Redesigning a nanobody against a DUF3168 protein

The target was a DUF3168 domain-containing protein from Hyphomicrobiales: MRACSKSRPAKPYLVERHARKGGPIMTSAAAELQRAIHATLTGAEDVVRLLGGPHVHDMAPERARYPYVTIGRTSVYDWSTSDDAGTEHLVTLHAWSQARGKAECQAVLEAAGKALEGFSPDLEGHRVVGFFREFAEVNYDPEMQLQHGLMRFRALVEEQAETV

The starting binder was a nanobody: QVKLQESGGGLVQPGGSLRLSCASSVPGLPMEDVGWYRQAPGKQRELVAGIIERRTIVYADSVKGRFTISRDDAKNTVFLQMNSLTTEDTAVYYCNAVFLIDGEYLMYWGQGTQVTVSS

Structure prediction before any mutation:
């Protein structure tokens, strides 16, 4: 039996069903998710200590203090069915460090990953039903002359019955 | 709408090789991200290899040195060369790719291709 048809999600995860409500255009789950990730990272003591402050941004700051983290672009797949409404998101974090070696950047990624373990934020009109780290890597970026940490998460998001 | 089609799966003996392909249905639209994932029966789907933000290549530890991801931009196709296969590599392999369409990053899954490593 094949599970990879257009009418069914191609995901291995089971999610609780939620009816899609007709009405006004829903706010972007990606924007809510990014906001929740930002709040989690800036609220994590180990992350803030390693960054020397709450240096988590949605865009590279004009006057960067290193190290810092940015929450990168979000890529979306709509896996909604006639019975369930939901999306899947790829969210990428970038860490930037002026250190000669990789250790500072790796520590930042590790602390960020730990802060996001069990991530289950309260999103308006949305519920995160799965949140998984896919990879983490640190490489030197010769054009920027910085250590660059890259860490990706995959989020499964369901639409809730009523939004305000 | 974009569709992704995997091909190149099949039955192979341990120690053998296969080359998987993932082709996009939309010529001229580059893949911003692409990844090969696999799922064996009763297991979670896992990332095997990826090209992230058109540049950064990542591999799962279990396949490093045996698998190589590459792409042919002219054909808008990504490949997974799989060498030194073992029975633990038996799974359905899926392509997942991201495209920039009308100012949005949208991602799509292929339907999968079976790889079976068996004596």

The site lay mostly on the target's strands, where hydrophobic residues such as Leu90, Phe135 and Leu150 sat alongside charged ones such as Glu134, Asp141 and Arg152. The nanobody met it with all three binding loops, or CDRs, and part of its framework. Residues are numbered sequentially along each chain, not by an antibody scheme. All structures and binding effects here were computed, and only experiments could confirm them.

Each trial made replacements in the working design, meaning the best binder so far. The first combined D33N in CDR1, I52V in CDR2 and L106I in CDR3. Asp33 had formed salt bridges with target Arg73 and Arg152, Ile52 had rested against target Phe135, Leu150 and Arg152, and Leu106 had grazed target Val76. Predicted affinity decreased sharply. The variant could not be placed reliably on the target. Losing the charge or shortening Ile52 may have mattered, but the effects could not be separated.

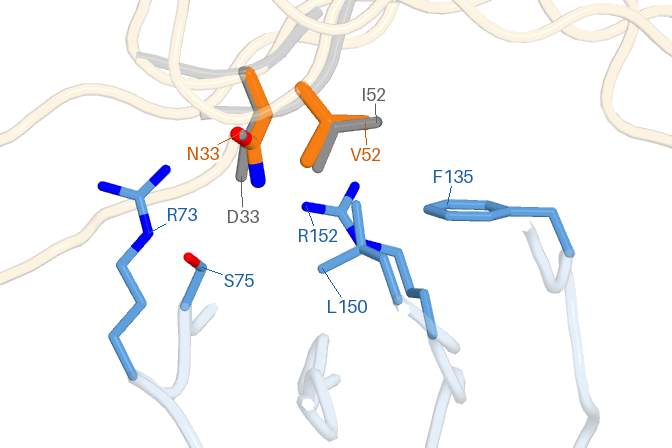
I52V and D33N are laid onto the earlier pose near target Arg73, Phe135, Leu150 and Arg152, with old side chains gray, new ones orange and target residues blue. Only one of the repeated predictions is pictured each time, with dashes for its possible hydrogen bonds; only those that persist from model to model count as bonds in the text.

Trial 2 made T56N in CDR2, where threonine lay against target Leu150. This was predicted to be neutral, so the working design stayed. Asparagine kept the contact in a shifted pose, suggesting that either small polar residue served about equally.

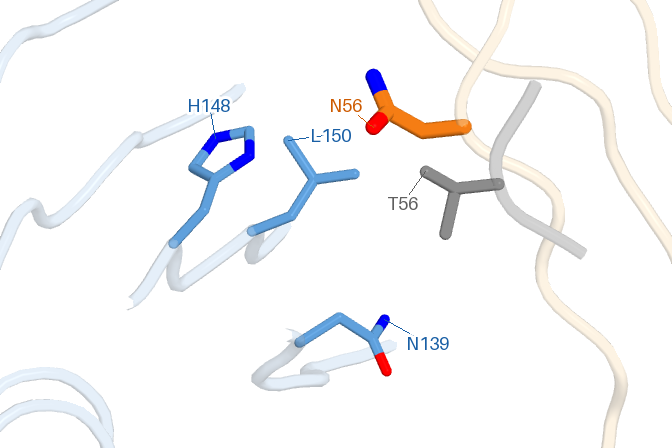
T56N is shown with target Asn139, His148 and Leu150.

Next came L106F, at the CDR3 leucine that brushed target Val76. Computed binding was essentially unchanged, and leucine was retained. The pose moved and phenylalanine reached target Met26, while binder Glu32 lost its salt bridge to target Arg73. Gain and loss may have cancelled.

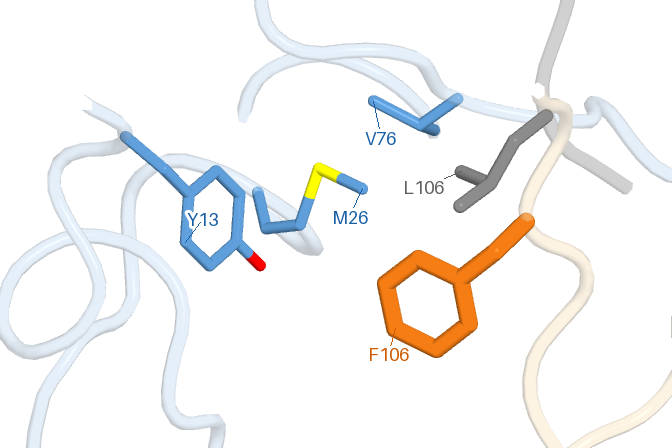
L106F is shown with target Tyr13, Met26 and Val76.

Trial 4, I52L, changed the isoleucine lying on target Phe135, Leu150 and Arg152. Predicted affinity was lower. Leucine held the latter two but lost Phe135, and in the shifted pose binder Glu32 again lost its salt bridge. Since these side chains are isomers, shape probably mattered here beyond hydrophobicity.

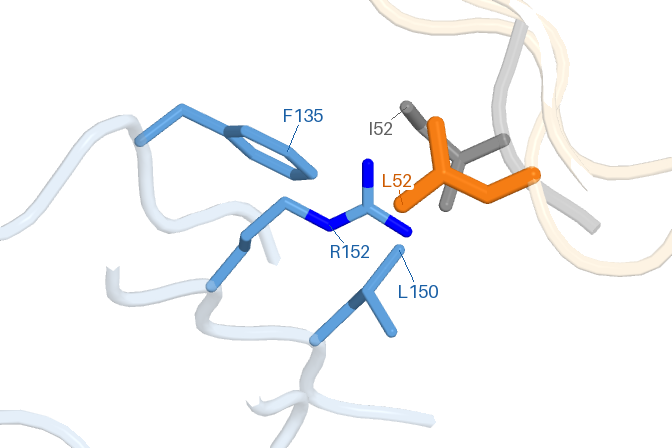
I52L appears beside target Phe135, Leu150 and Arg152.

Trial 5 joined I52L to E53Q in CDR2 and Y105V in CDR3. Glu53 had hydrogen-bonded to target His94, while Tyr105 had leaned on target Arg73 and Ser75 and made a backbone hydrogen bond with target Val76. The combination was strongly disfavored by the calculation. In the altered pose, Leu52 retained only target Phe135, Gln53 scarcely reached His94, and Val105 lost Arg73 while keeping its other contacts. Binder Glu32 also parted from Arg73. Several losses plausibly added up.

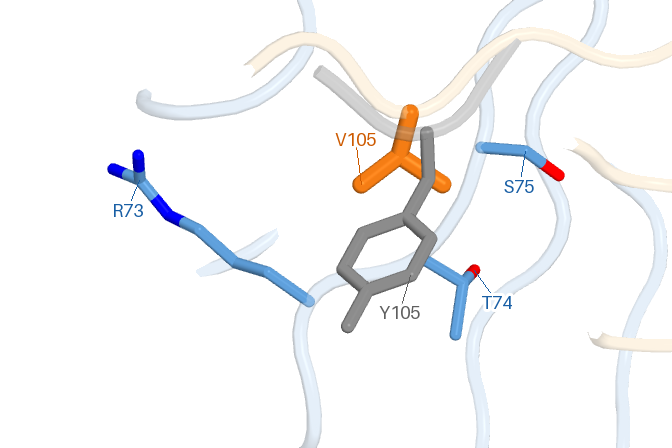
Y105V appears beside target Arg73, Thr74 and Ser75.

Trial 6 made V98A, at a CDR3 valine that pressed on target Ser75. Predicted affinity increased, and this became the working design. Alanine hardly touched Ser75, but the binder resettled, bringing its Met107 against that serine and its Glu53 against target Arg73. Removing bulk may have let other residues fit more closely.

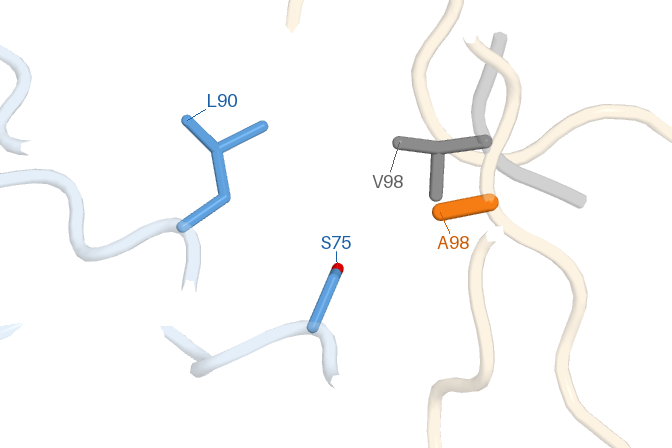
V98A is shown with target Ser75 and Leu90.

In trial 7, L100N replaced a CDR3 leucine with no stable target contact. Computed binding held level, and the replacement was not kept. Asparagine found no partner either, which probably explained the tolerance. Binder Arg45 came near the similarly charged target Arg154 without evident cost.

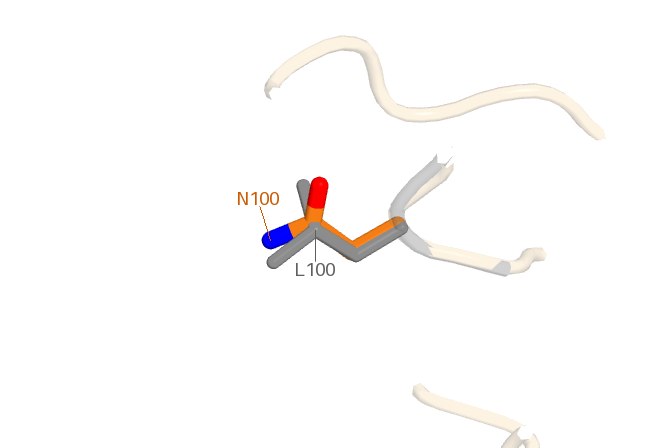
L100N is shown with the old binder laid onto the new pose and no target residue close enough to draw.

Trial 8 combined E32G in CDR1 with T56F and V58L in CDR2. Glu32 had held target Arg73 through a salt bridge and a backbone hydrogen bond, Thr56 had touched target Leu150, and Val58 target Phe135. Computed binding went up, and all three were carried forward.

Phe56 now nestled against target His94, Trp96, His148 and Leu150, and Leu58 spanned target Phe135 and Leu150. Gly32 only skimmed Arg73, and binder Asn96 and Trp109 let go of target Arg154. Fuller coverage of the aromatic and hydrophobic patch likely outweighed those losses, though no single replacement could be credited.

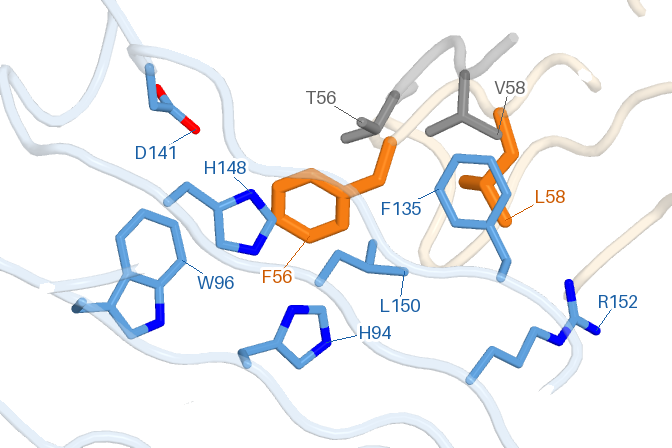
T56F and V58L appear among target His94, Trp96, Phe135, His148 and Leu150.

Trial 9, E53D, shortened the CDR2 glutamate that hydrogen-bonded to target His94. It was predicted to be beneficial and entered the working design. Aspartate made only glancing contact with His94. Binder Trp109 settled against target Glu88, but binder Asp33, Leu47 and Ile52 lost interactions with target Arg73, Glu134 and Leu150, respectively. These contacts did not readily explain the gain.

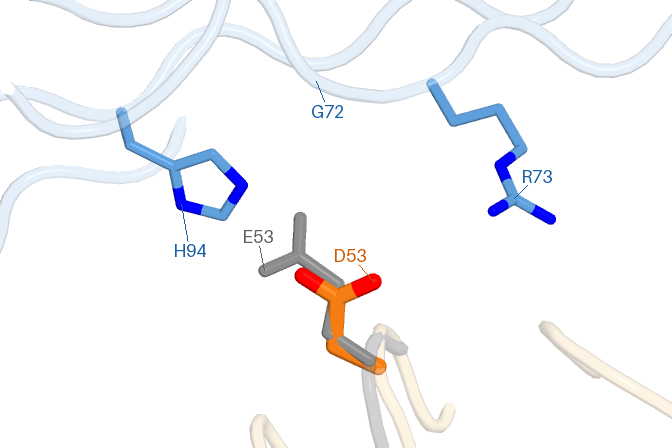
E53D is shown with target Gly72, Arg73 and His94.

Trial 10 made I52T, at an isoleucine that by now rested only on target Arg152. Predicted affinity was much lower, and no dependable pose emerged. Threonine keeps isoleucine's branching near the backbone but is smaller and polar. Together with the leucine result, this suggested a need for both nonpolar bulk and a particular shape.

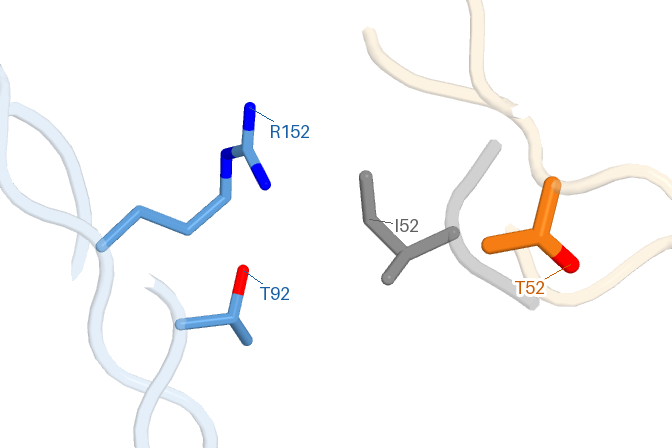
I52T is laid onto the earlier pose near target Thr92 and Arg152.

Trial 11 brought together R55H and F56L in CDR2 with L106F. Arg55 had formed salt bridges with target Asp141 and Glu143, Phe56 had occupied the aromatic patch, and Leu106 had grazed target Val76. Computed binding went down steeply. The pose shifted, His55 had no lasting contact, Leu56 kept only target His148, and Phe106 met target Leu14. Because L106F alone had earlier been neutral, the lost charge and lost phenyl ring in CDR2 were the likelier causes.

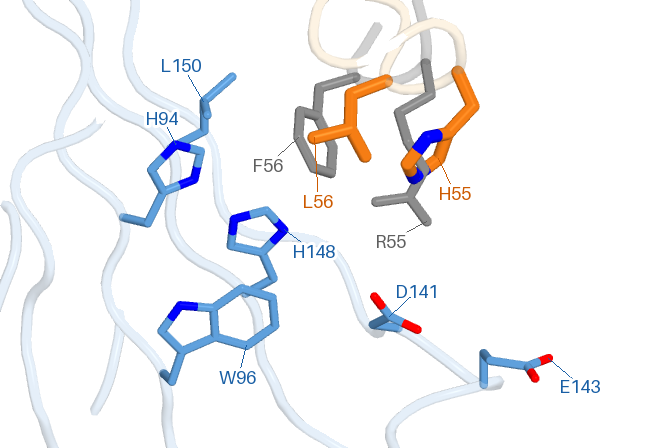
F56L and R55H appear with target His94, Trp96, Asp141, Glu143 and His148.

Trial 12 made L106S, at the same leucine beside target Val76. Predicted affinity decreased. Serine touched Val76 just as lightly. In the framework, Tyr37 and Leu47 gained contacts with target Arg154 and Glu134, respectively, while Trp109 no longer lay against target Glu88. As phenylalanine had been tolerated, a large nonpolar residue may have supported the loop, but the direct contacts gave no explanation.

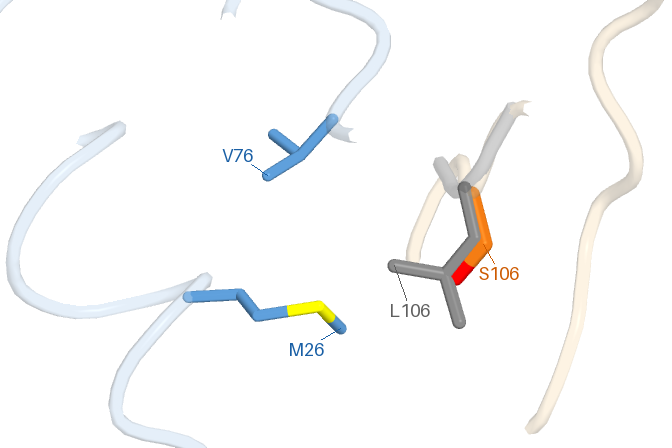
L106S is shown near target Met26 and Val76, with the old binder laid onto the new pose.

Trial 13, F56M, replaced only the ring that met target His94, Trp96, His148 and Leu150. It was predicted to be strongly deleterious. Methionine kept His148 and Leu150 but lost His94 and Trp96. Among other changes in the shifted pose, binder Arg55 lost its salt bridge to target Glu143, while binder Asp33 regained one to target Arg152. A flexible hydrophobic chain apparently could not substitute for a broad, flat ring among these aromatic residues.

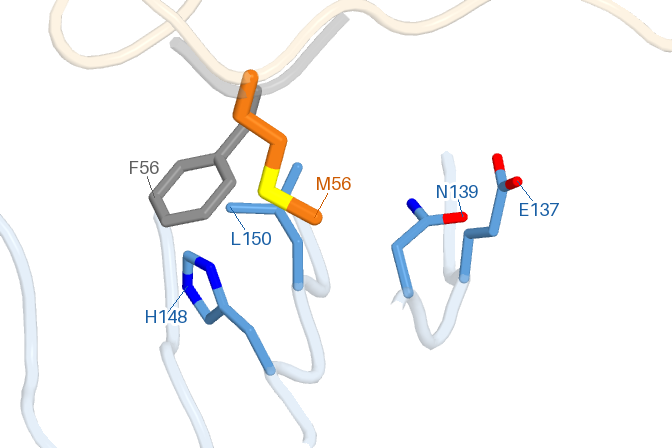
F56M is shown near target His148 and Leu150, with the old binder laid onto the new pose.

In trial 14, G103D changed a CDR3 glycine that had no persistent partner on the target. Predicted affinity was about the same, and glycine stayed. Aspartate also made no stable contact, so its charge probably faced solvent.

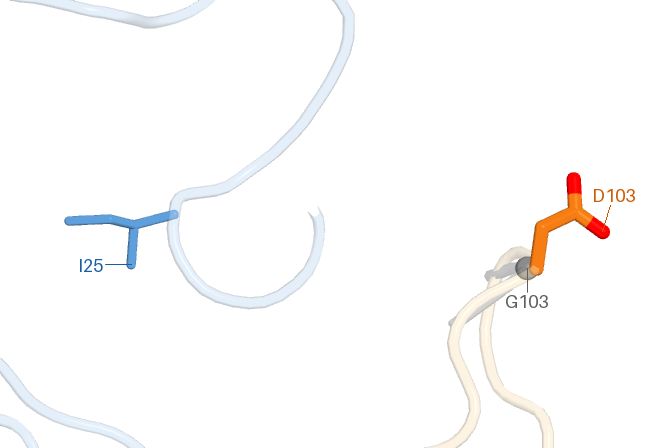
G103D is shown with target Ile25.

Trial 15 combined G103Y, E104I and M107Q in CDR3. Gly103 had been free of the target, and Glu104 had brushed target Thr27. Met107 had lain across target Ser75, Val76, Tyr77, Glu88, His89 and Leu90, with a backbone hydrogen bond to Val76. The set was disfavored by the calculation.

Tyr103 stayed unengaged and Ile104 made only faint contacts. Gln107 kept the backbone bond and added hydrogen bonds to target Ser75 and Arg154, but lost Glu88, His89 and Leu90. As the pose moved, binder Tyr37, Asn96 and Trp109 engaged target Arg154, and Trp109 left Glu88. The new polar contacts may not have repaid the loss of methionine's nonpolar fit, although M107Q was not tested alone.

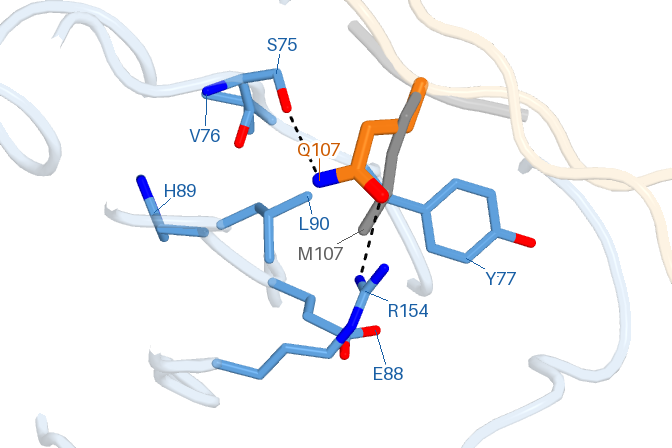
M107Q is shown among target Ser75, Tyr77, Glu88, Leu90 and Arg154, with the old binder laid onto the new pose.

Trial 16 made D33Y, at the CDR1 aspartate now in only slight contact with target Arg73 and Arg152. Predicted affinity decreased greatly, and the variant had no trustworthy pose. Tyrosine may have been too bulky, or a negative charge near the arginines may have mattered even without firm salt bridges.

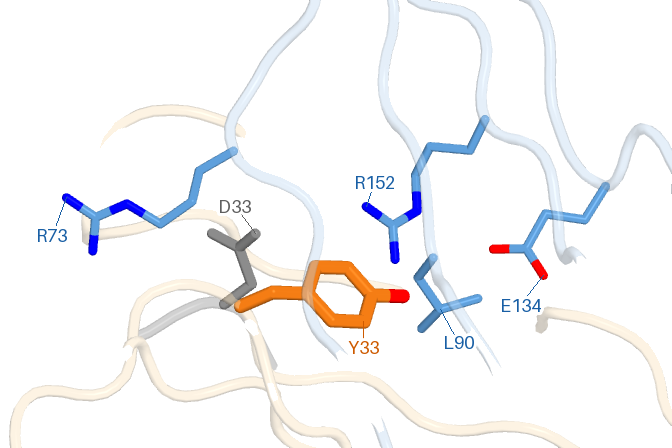
D33Y is laid onto the earlier pose near target Arg73, Leu90, Glu134 and Arg152.

The best design overall was the one from trial 9, carrying E32G, E53D, T56F, V58L and V98A. Its interface was modelled with confidence, and its predicted affinity was far higher than at the start.

Its sequence was: QVKLQESGGGLVQPGGSLRLSCASSVPGLPMGDVGWYRQAPGKQRELVAGIIDRRFILYADSVKGRFTISRDDAKNTVFLQMNSLTTEDTAVYYCNAAFLIDGEYLMYWGQGTQVTVSS

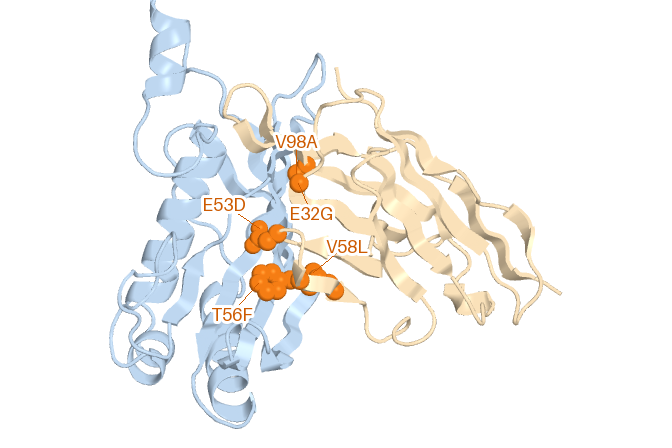
The whole final complex shows the target in pale blue and the binder in pale orange, with side chains that differ from the start as orange spheres.

Against this target, the predictions favored a CDR2 with an aromatic ring at 56 for target His94, Trp96, His148 and Leu150, and isoleucine at 52 against target Arg152. The favored design also had a positive charge at 55 for target Asp141 and Glu143, and leucine at 58 over target Phe135, though neither position was tested alone. In CDR3, it paired a small residue at 98 with Tyr105 and Met107, which covered the surface around target Ser75 and bonded to the backbone of target Val76. Framework Tyr37, Leu47, Lys64 and Trp109 met target Glu134, Phe135, Glu137 and Glu88, respectively.

Binder positions 100 and 103 tolerated the single polar replacements tried. The calculations argued against leucine or threonine at 52, methionine at 56, tyrosine at 33 and serine at 106, and, less certainly, against trading the nonpolar reach of Met107 for hydrogen bonds.